Biochemist: The starting design is a 73-residue minibinder against a bacterial CoA-binding domain-containing protein.

The target sequence is: METVAVLGASPKRERYSHQAIMLLQKHGHRVIPVNPGHDMIDGIAVARSLSMISEAVDTVTVYVAPAHLDSQLGALKTLQPRRVIFNPGAEHPEAMRALAAQGIAVEAACTLVMLRTGQYDQD

The binder starts as: SLRRRVLRIMAEFLLEIEGLSEEEAADFLEAFERDGSTPEGAREIGRRFGKDSIAAAHLEQLVNAARELLAAQ

Predicted structure:
Amino acid sequence: METVAVLGASPKRERYSHQAIMLLQKHGHRVIPVNPGHDMIDGIAVARSLSMISEAVDTVTVYVAPAHLDSQLGALKTLQPRRVIFNPGAEHPEAMRALAAQGIAVEAACTLVMLRTGQYDQD
Amino acid sequence: SLRRRVLRIMAEFLLEIEGLSEEEAADFLEAFERDGSTPEGAREIGRRFGKDSIAAAHLEQLVNAARELLAAQ
């Protein structure tokens, strides 16, 4: 079991980030949705930003566009997750290099595919 | 078998996450069996079946993950 922050969580069921929340929970993980525009997603309390998270986070899975990540990169570095996954469309080479320089594992991969194929827990 | 399981996981992703029709999913799996063994093939399959650039990238990752699983035996 991991604690997983979903950066760019969406209340819309058709969005990849929404499906990731559901599938992560189905796999027994604690999920912290992160979105500045919502307080709740499907009954789960939403953090407005990464800086509002007061507990240790194992993985941050990123669904925000690169421009939106710039404002949260500092908080992401402070949070010090073991791993950050950049989903398709969210890849941010500069941020990925900065996180890797701090010893944080960085992956460019689809979290939903990793979960369904059993590759999520393989480092 | 591992191959049958991998194809089933792919089919479920295509139908449930990407919302492809059963016919589109079958065409995808045929393309995977023909062209999915190379990075170029994965990219082409993603472009063919993805409704936009984000979906195409997700589908390319699906093909890549399936190829890795089959290569690992």

How does it sit?

Structural biologist: The structures and outcomes here are all computed, not measured. On binder helix 1, I9 lies against target R116 and T117, F13 against L112, V113 and R116, and I17 against Y16, Q19 and R116. Binder E16 forms a salt bridge with target R116, while E18 rests on target Y16 and hydrogen-bonds to it.

On binder helix 4, I54 meets target Y16, A57 meets P88, and H58 spans Y16, P88 and C110. Further along, binder L62 covers target V113, and L69 reaches T117 and Q119. This design is our initial parent sequence, and any variant that improves on the parent replaces it.

Biochemist: Is the I54W+H58K variant a stronger binder than the parent sequence?

Structural biologist: No, it is predicted to be much weaker, with no reliable bound arrangement. Both original side chains lie against target Y16. A bulky indole may crowd that area, or lysine's charge may sit poorly beside target P88 and C110.

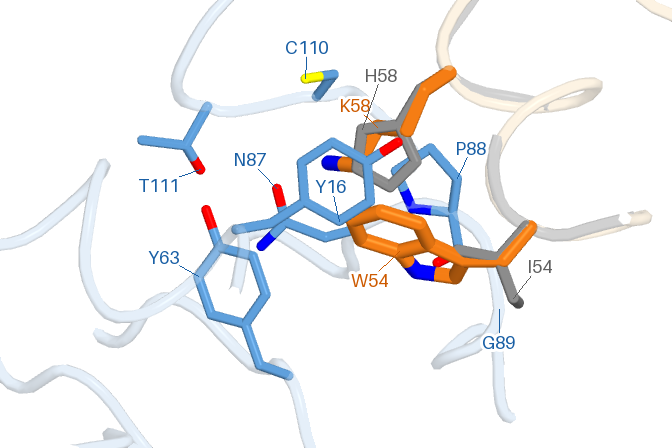
I54W+H58K overlaid on the parent's pose, with old side chains gray, new ones orange, and target residues, including Y16, P88 and C110, blue. In every panel, a dashed line is a polar contact in that particular model; the text follows the consensus of the predictions, so the two can differ.

Biochemist: How does predicted affinity change with I9E+F13N?

Structural biologist: It falls sharply, and the binder's placement becomes uncertain. Charged and polar groups are probably poor replacements for the hydrophobic side chains covering target L112, V113, R116 and T117.

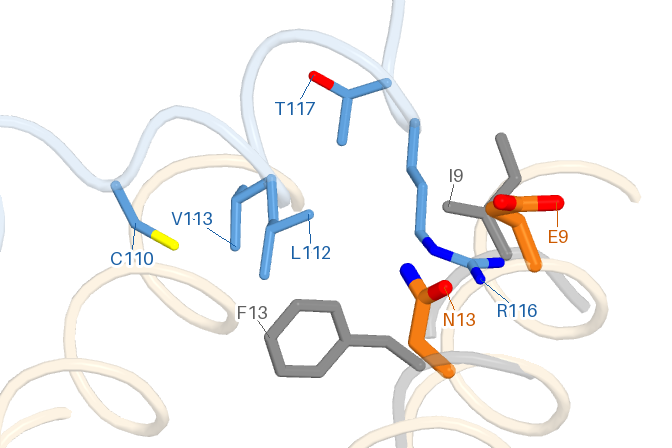
I9E+F13N overlaid on the parent's pose near target L112, V113, R116 and T117.

Biochemist: Would A57D+A65S be expected to raise or lower binding?

Structural biologist: Lower it greatly, most likely, and no dependable complex emerges. Binder A57 rests on target P88, while A65 just grazes V113, T117 and Q119. Burying polar groups there, especially a carboxylate, may be costly.

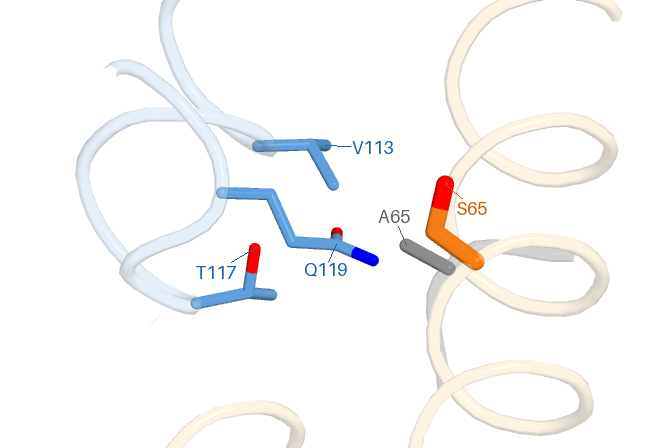
A65S overlaid on the parent's pose near target V113, T117 and Q119.

Biochemist: Does Q61R+A65L bind more strongly than the parent sequence?

Structural biologist: No, predicted binding is far weaker. Binder Q61 only skims target P88, A108, A109, C110 and V113, and A65 also makes little contact. Larger side chains may still lack room, though the modelled placement is too uncertain to tell.

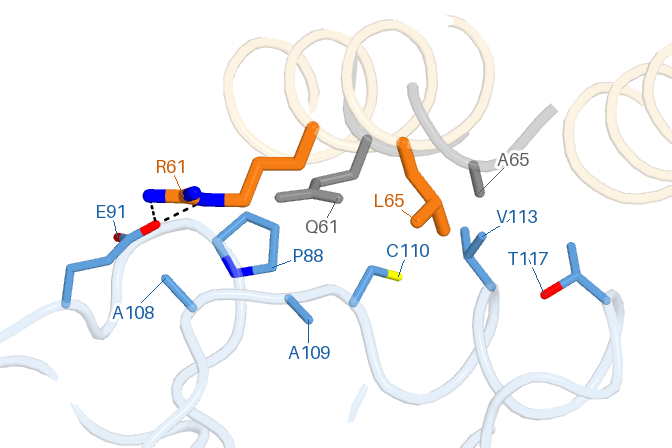
Q61R+A65L with target P88, A109, C110, V113 and T117.

Biochemist: What happens to predicted affinity with Q61H+E68R?

Structural biologist: It rises substantially, and this becomes the parent sequence. H61 settles against target A109 and C110, which glutamine only skimmed, perhaps because a flat ring fits those small residues well. Binder A65 now rests on target T117 and makes a backbone hydrogen bond to Q119. R68, like the glutamate before it, hardly reaches target Q119, but the two substitutions' contributions cannot be separated.

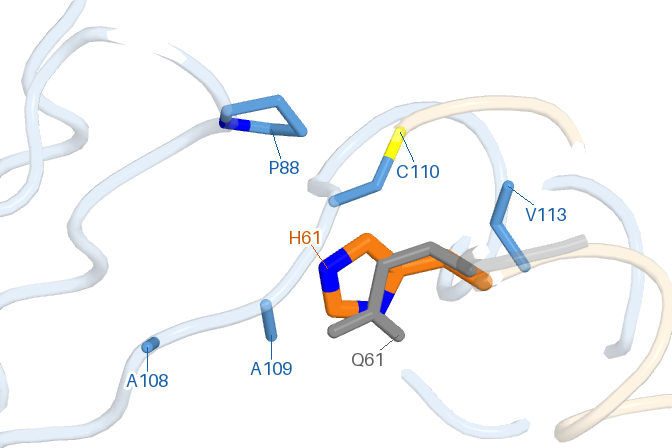
Q61H with target P88, A108, A109, C110 and V113.

Biochemist: Relative to that parent, should E18D+A55I raise or lower binding?

Structural biologist: It is expected to lower it considerably. The shorter D18 keeps the hydrogen bond to target Y16 but no longer lies against it, and position 55 remains marginal. Binder I17, L62 and A65 lose contact with target R116, V113 and T117, respectively. That may outweigh a new salt bridge from binder E12 to R116 and contact between H61 and target P88.

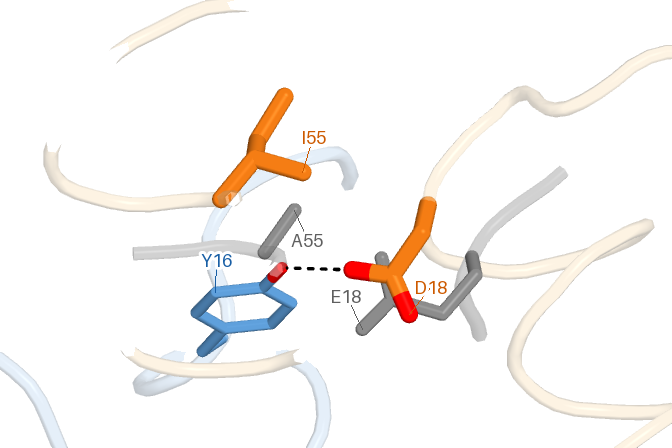
E18D+A55I with target Y16.

Biochemist: Is I17T+I54Y a stronger binder?

Structural biologist: No, much weaker in the prediction. T17 gains a hydrogen bond to target Q19 but leaves R116, while Y54 keeps target Y16 and adds G89. Despite new polar links from binder E12 and H61, A57 loses target P88 and A65 loses T117 and Q119, suggesting that helix 4 sits less well.

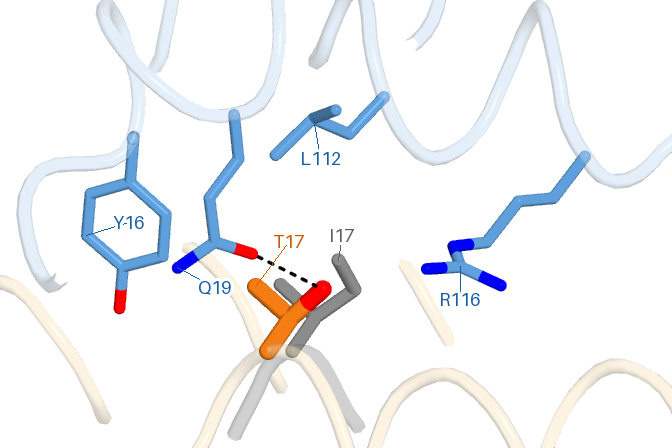
I17T with target Y16, Q19, L112 and R116.

Biochemist: Describe the change in predicted affinity from I54V+L69K.

Structural biologist: It drops steeply. V54 still meets target Y16, with a smaller side chain. K69 stays against target T117 and hydrogen-bonds to its backbone, but gives up leucine's contact with Q119. The new bond may not repay the lost hydrophobic surface and the cost of taking lysine partly out of water.

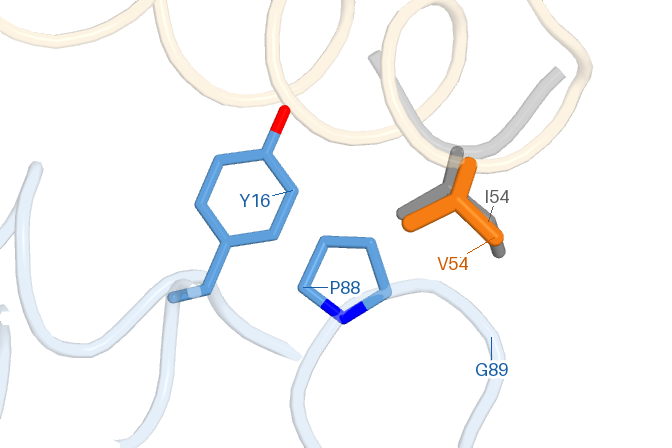
I54V with target Y16, P88 and G89.

Biochemist: Would you expect E18M+H61R to raise or lower binding?

Structural biologist: The prediction is far lower binding, without a well-defined complex. Methionine cannot reproduce glutamate's hydrogen bonding to target Y16, and arginine may be too long for histidine's place against target A109 and C110.

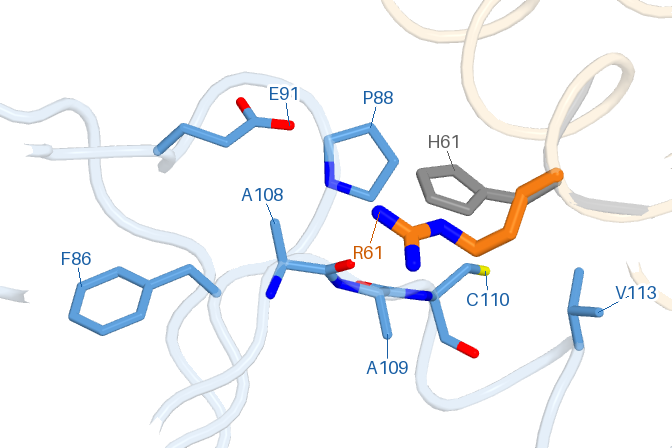
H61R overlaid on the parent's pose near target P88, A109 and C110.

Biochemist: Does I17N+R68M bind more tightly than the parent sequence?

Structural biologist: No, computed binding is much weaker. N17 hydrogen-bonds to target Q19 and R116 and meets L112, but abandons Y16. M68 makes no lasting contact, and binder A65 loses target T117 and Q119. Those losses apparently count for more than the added bonds and the gains elsewhere.

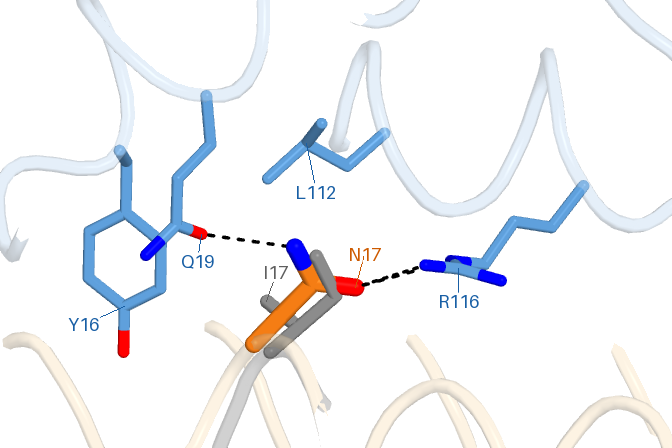
I17N with target Y16, Q19, L112 and R116.

Biochemist: How does predicted affinity respond to I9T+H61Q?

Structural biologist: It falls markedly. T9 retains contact with target R116 and T117, though it offers less hydrophobic surface. Q61 keeps target C110 but loses A109, and binder A65 again loses T117 and Q119. Either substitution could contribute.

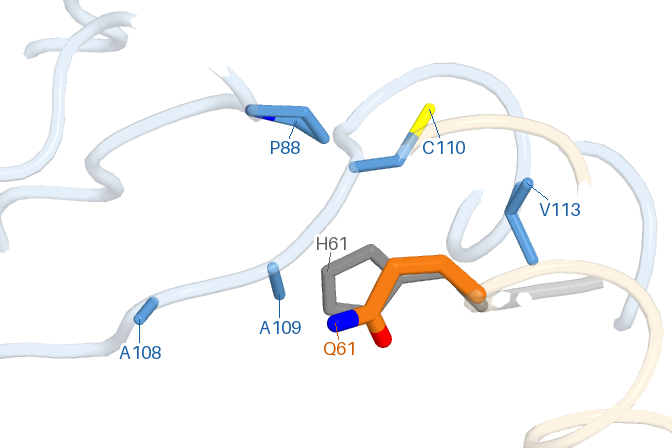
H61Q with target P88, A109, C110 and V113.

Biochemist: Is H58W+R68T likely to raise or lower binding?

Structural biologist: Lower it a great deal, by the prediction, which cannot place the binder reliably. Tryptophan may overfill histidine's space among target Y16, P88 and C110, while threonine has less reach than arginine toward target Q119.

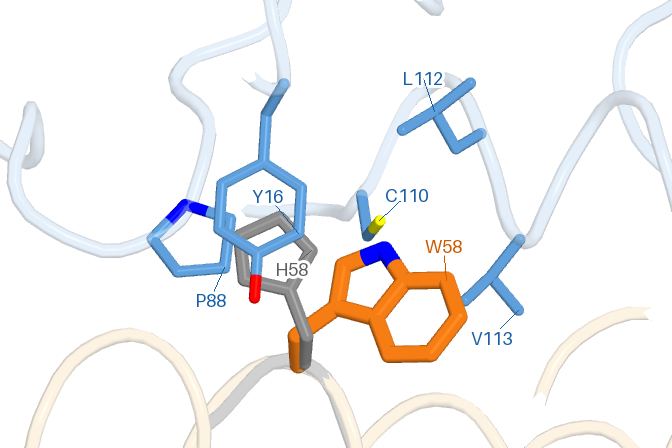
H58W overlaid on the parent's pose near target Y16, P88 and C110.

Biochemist: Is I54V+L69F stronger than the parent sequence?

Structural biologist: No, it is modelled as far weaker. V54 keeps target Y16, but F69 merely brushes Q119, where leucine lies against both T117 and Q119. Binder H61 gains contacts, yet I9 and A65 also lose target T117, and A65 loses its hydrogen bond. The rigid ring may fit this end of the site poorly.

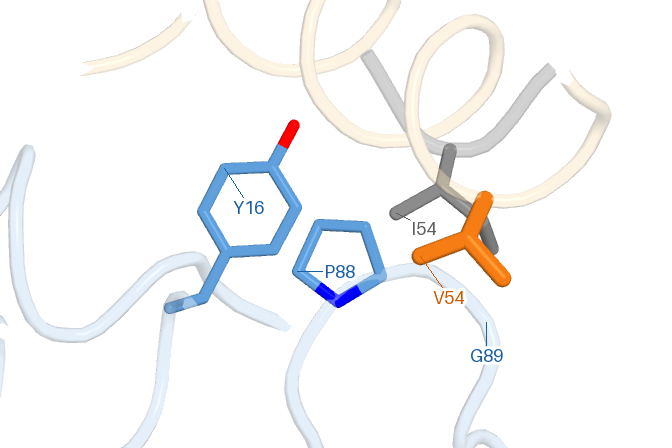
I54V beside target Y16, P88 and G89.

Biochemist: What does E18W+H58G do to predicted affinity?

Structural biologist: It falls heavily, leaving no trustworthy bound structure. Both parent residues touch target Y16. Tryptophan removes the hydrogen-bonding carboxylate, while glycine removes the side chain that also covers target P88 and C110, and may destabilize helix 4.

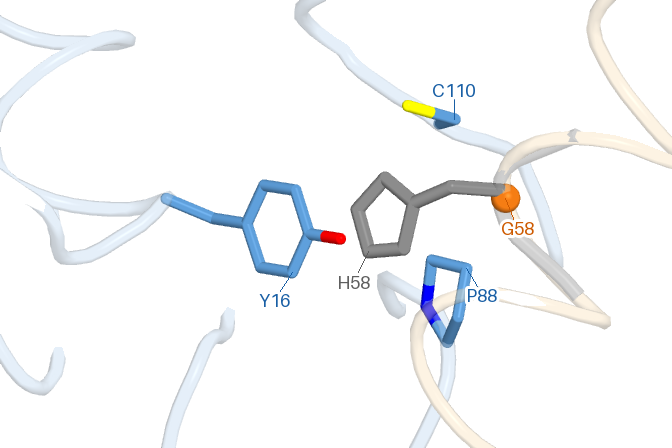
H58G overlaid on the parent's pose near target Y16, P88 and C110.

Biochemist: Would E16Q+A55K be expected to raise or lower binding?

Structural biologist: Most likely lower it, by a wide margin. The salt bridge to target R116 becomes a hydrogen bond from neutral Q16, plausibly a poorer partner for arginine. K55, like alanine, scarcely meets target Y16, and binder A65 loses target T117.

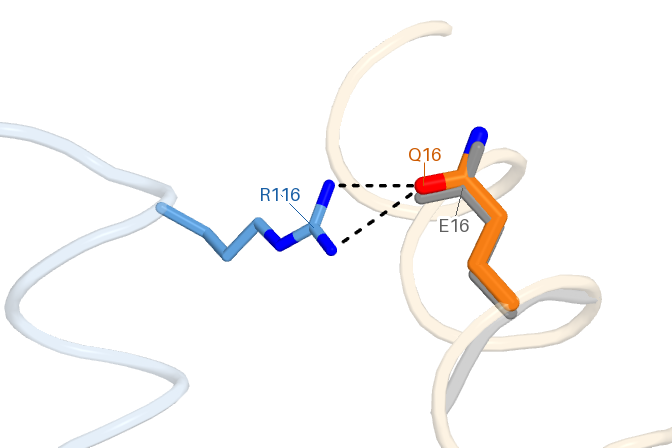
E16Q with target R116.

Biochemist: Does E16D+H61Q make a stronger binder?

Structural biologist: No, a much weaker one is predicted. D16 preserves the salt bridge to target R116, while Q61 touches target C110 but not A109. Losing the histidine ring is a plausible cause, although so small a contact change hardly explains the size of the drop.

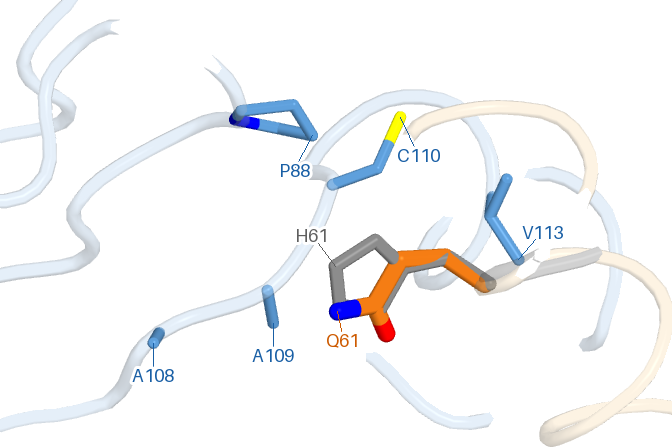
H61Q beside target P88, A108, A109 and C110.

Biochemist: Describe the effect of E16R+E18Q on predicted affinity.

Structural biologist: It declines sharply, and the binding geometry is unresolved. Binder R16 would put a positive charge beside target R116, probably turning attraction into repulsion. Q18 also removes the negative charge from a hydrogen-bond partner of target Y16.

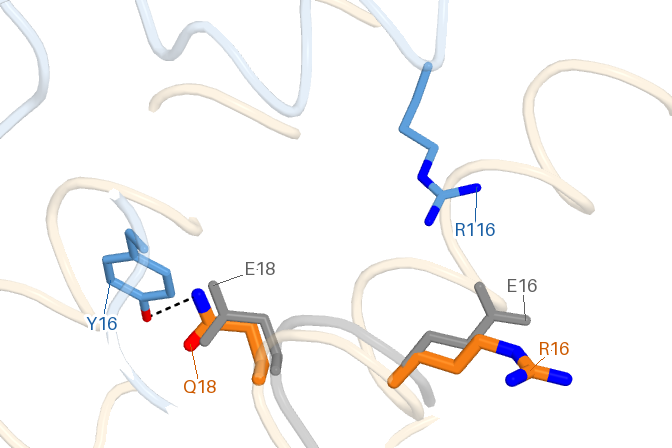
E16R+E18Q with target Y16 and R116.

Biochemist: Should I9T+R68E raise or lower binding?

Structural biologist: Expected binding is far lower. T9 still meets target R116 and T117, but E68 lacks even arginine's light touch on Q119. Although binder F13 and H61 gain contacts, A57 loses target P88 and A65 loses T117 and Q119, so helix 4 may be less well seated.

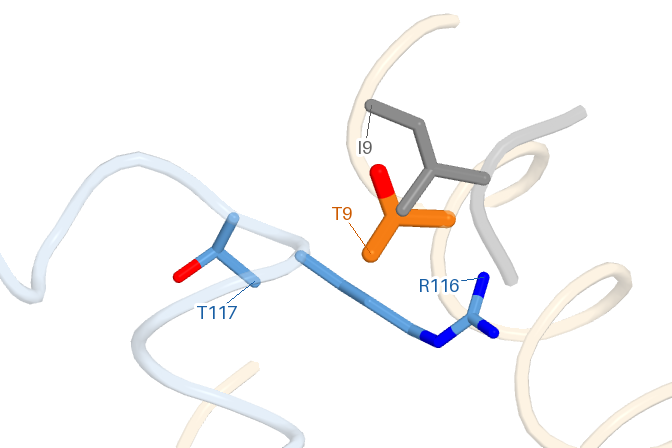
I9T with target R116 and T117.

Biochemist: Is E16D+H58I a stronger binder than the parent sequence?

Structural biologist: Yes, it is predicted to be stronger, and it becomes the parent sequence. D16 keeps the salt bridge to target R116, and I58 meets target Y16, P88 and C110 just as histidine does. Binder I9 loses R116, so the contacts alone do not explain the gain. Isoleucine may suit that largely nonpolar patch better, but neither substitution appears on its own.

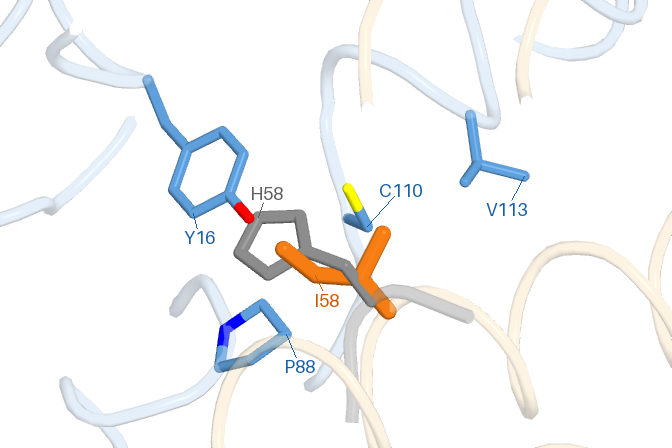
H58I with target Y16, P88, C110 and V113.

Biochemist: Which design is best overall?

Structural biologist: The one carrying E16D+H58I+Q61H+E68R. Its predicted binding is far better than the starting design's, and its interface is modelled with confidence. In it, binder R68 hydrogen-bonds to target Q119, and I54 lies against target Y16, P88 and G89.

Its sequence is: SLRRRVLRIMAEFLLDIEGLSEEEAADFLEAFERDGSTPEGAREIGRRFGKDSIAAAILEHLVNAARRLLAAQ

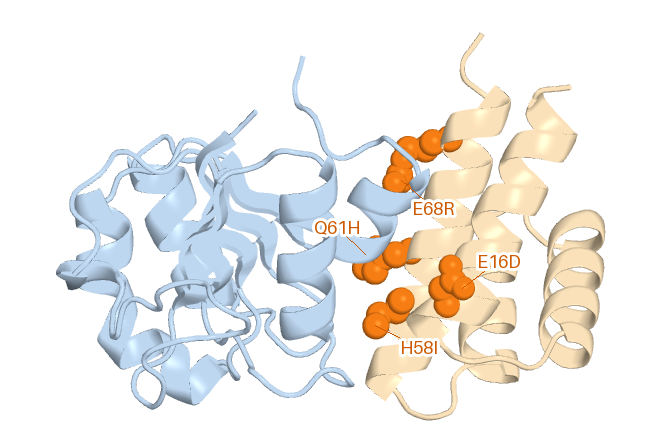
The whole final complex, with the target pale blue, the binder pale orange, and side chains that differ from the start as orange spheres.

Biochemist: What does this target want from a binder?

Structural biologist: Because the substitutions come in pairs, preferences at single positions are inferences. On binder helix 1, the predictions favor hydrophobic I9, F13 and I17 over the surface running from target T117 through V113 and L112 to Y16. They also favor an acid at binder position 16 to pair with target R116, and glutamate at 18 to both cover and hydrogen-bond to target Y16.

On helix 4, they favor isoleucines at 54 and 58 around target Y16 and P88, histidine at 61 against target A109 and C110, and the retained leucines at 62 and 69. Small alanines at 57 and 65 seem to let the helix lie close, with arginine at 68 reaching target Q119.

The changes to avoid, on these predictions, are polar replacements for the hydrophobic contacts, large aromatics at binder positions 54, 58 or 69, arginine at 61, and loss of the acid at 16. An added hydrogen bond seems a poor trade when it costs close packing, particularly around target T117 and Q119.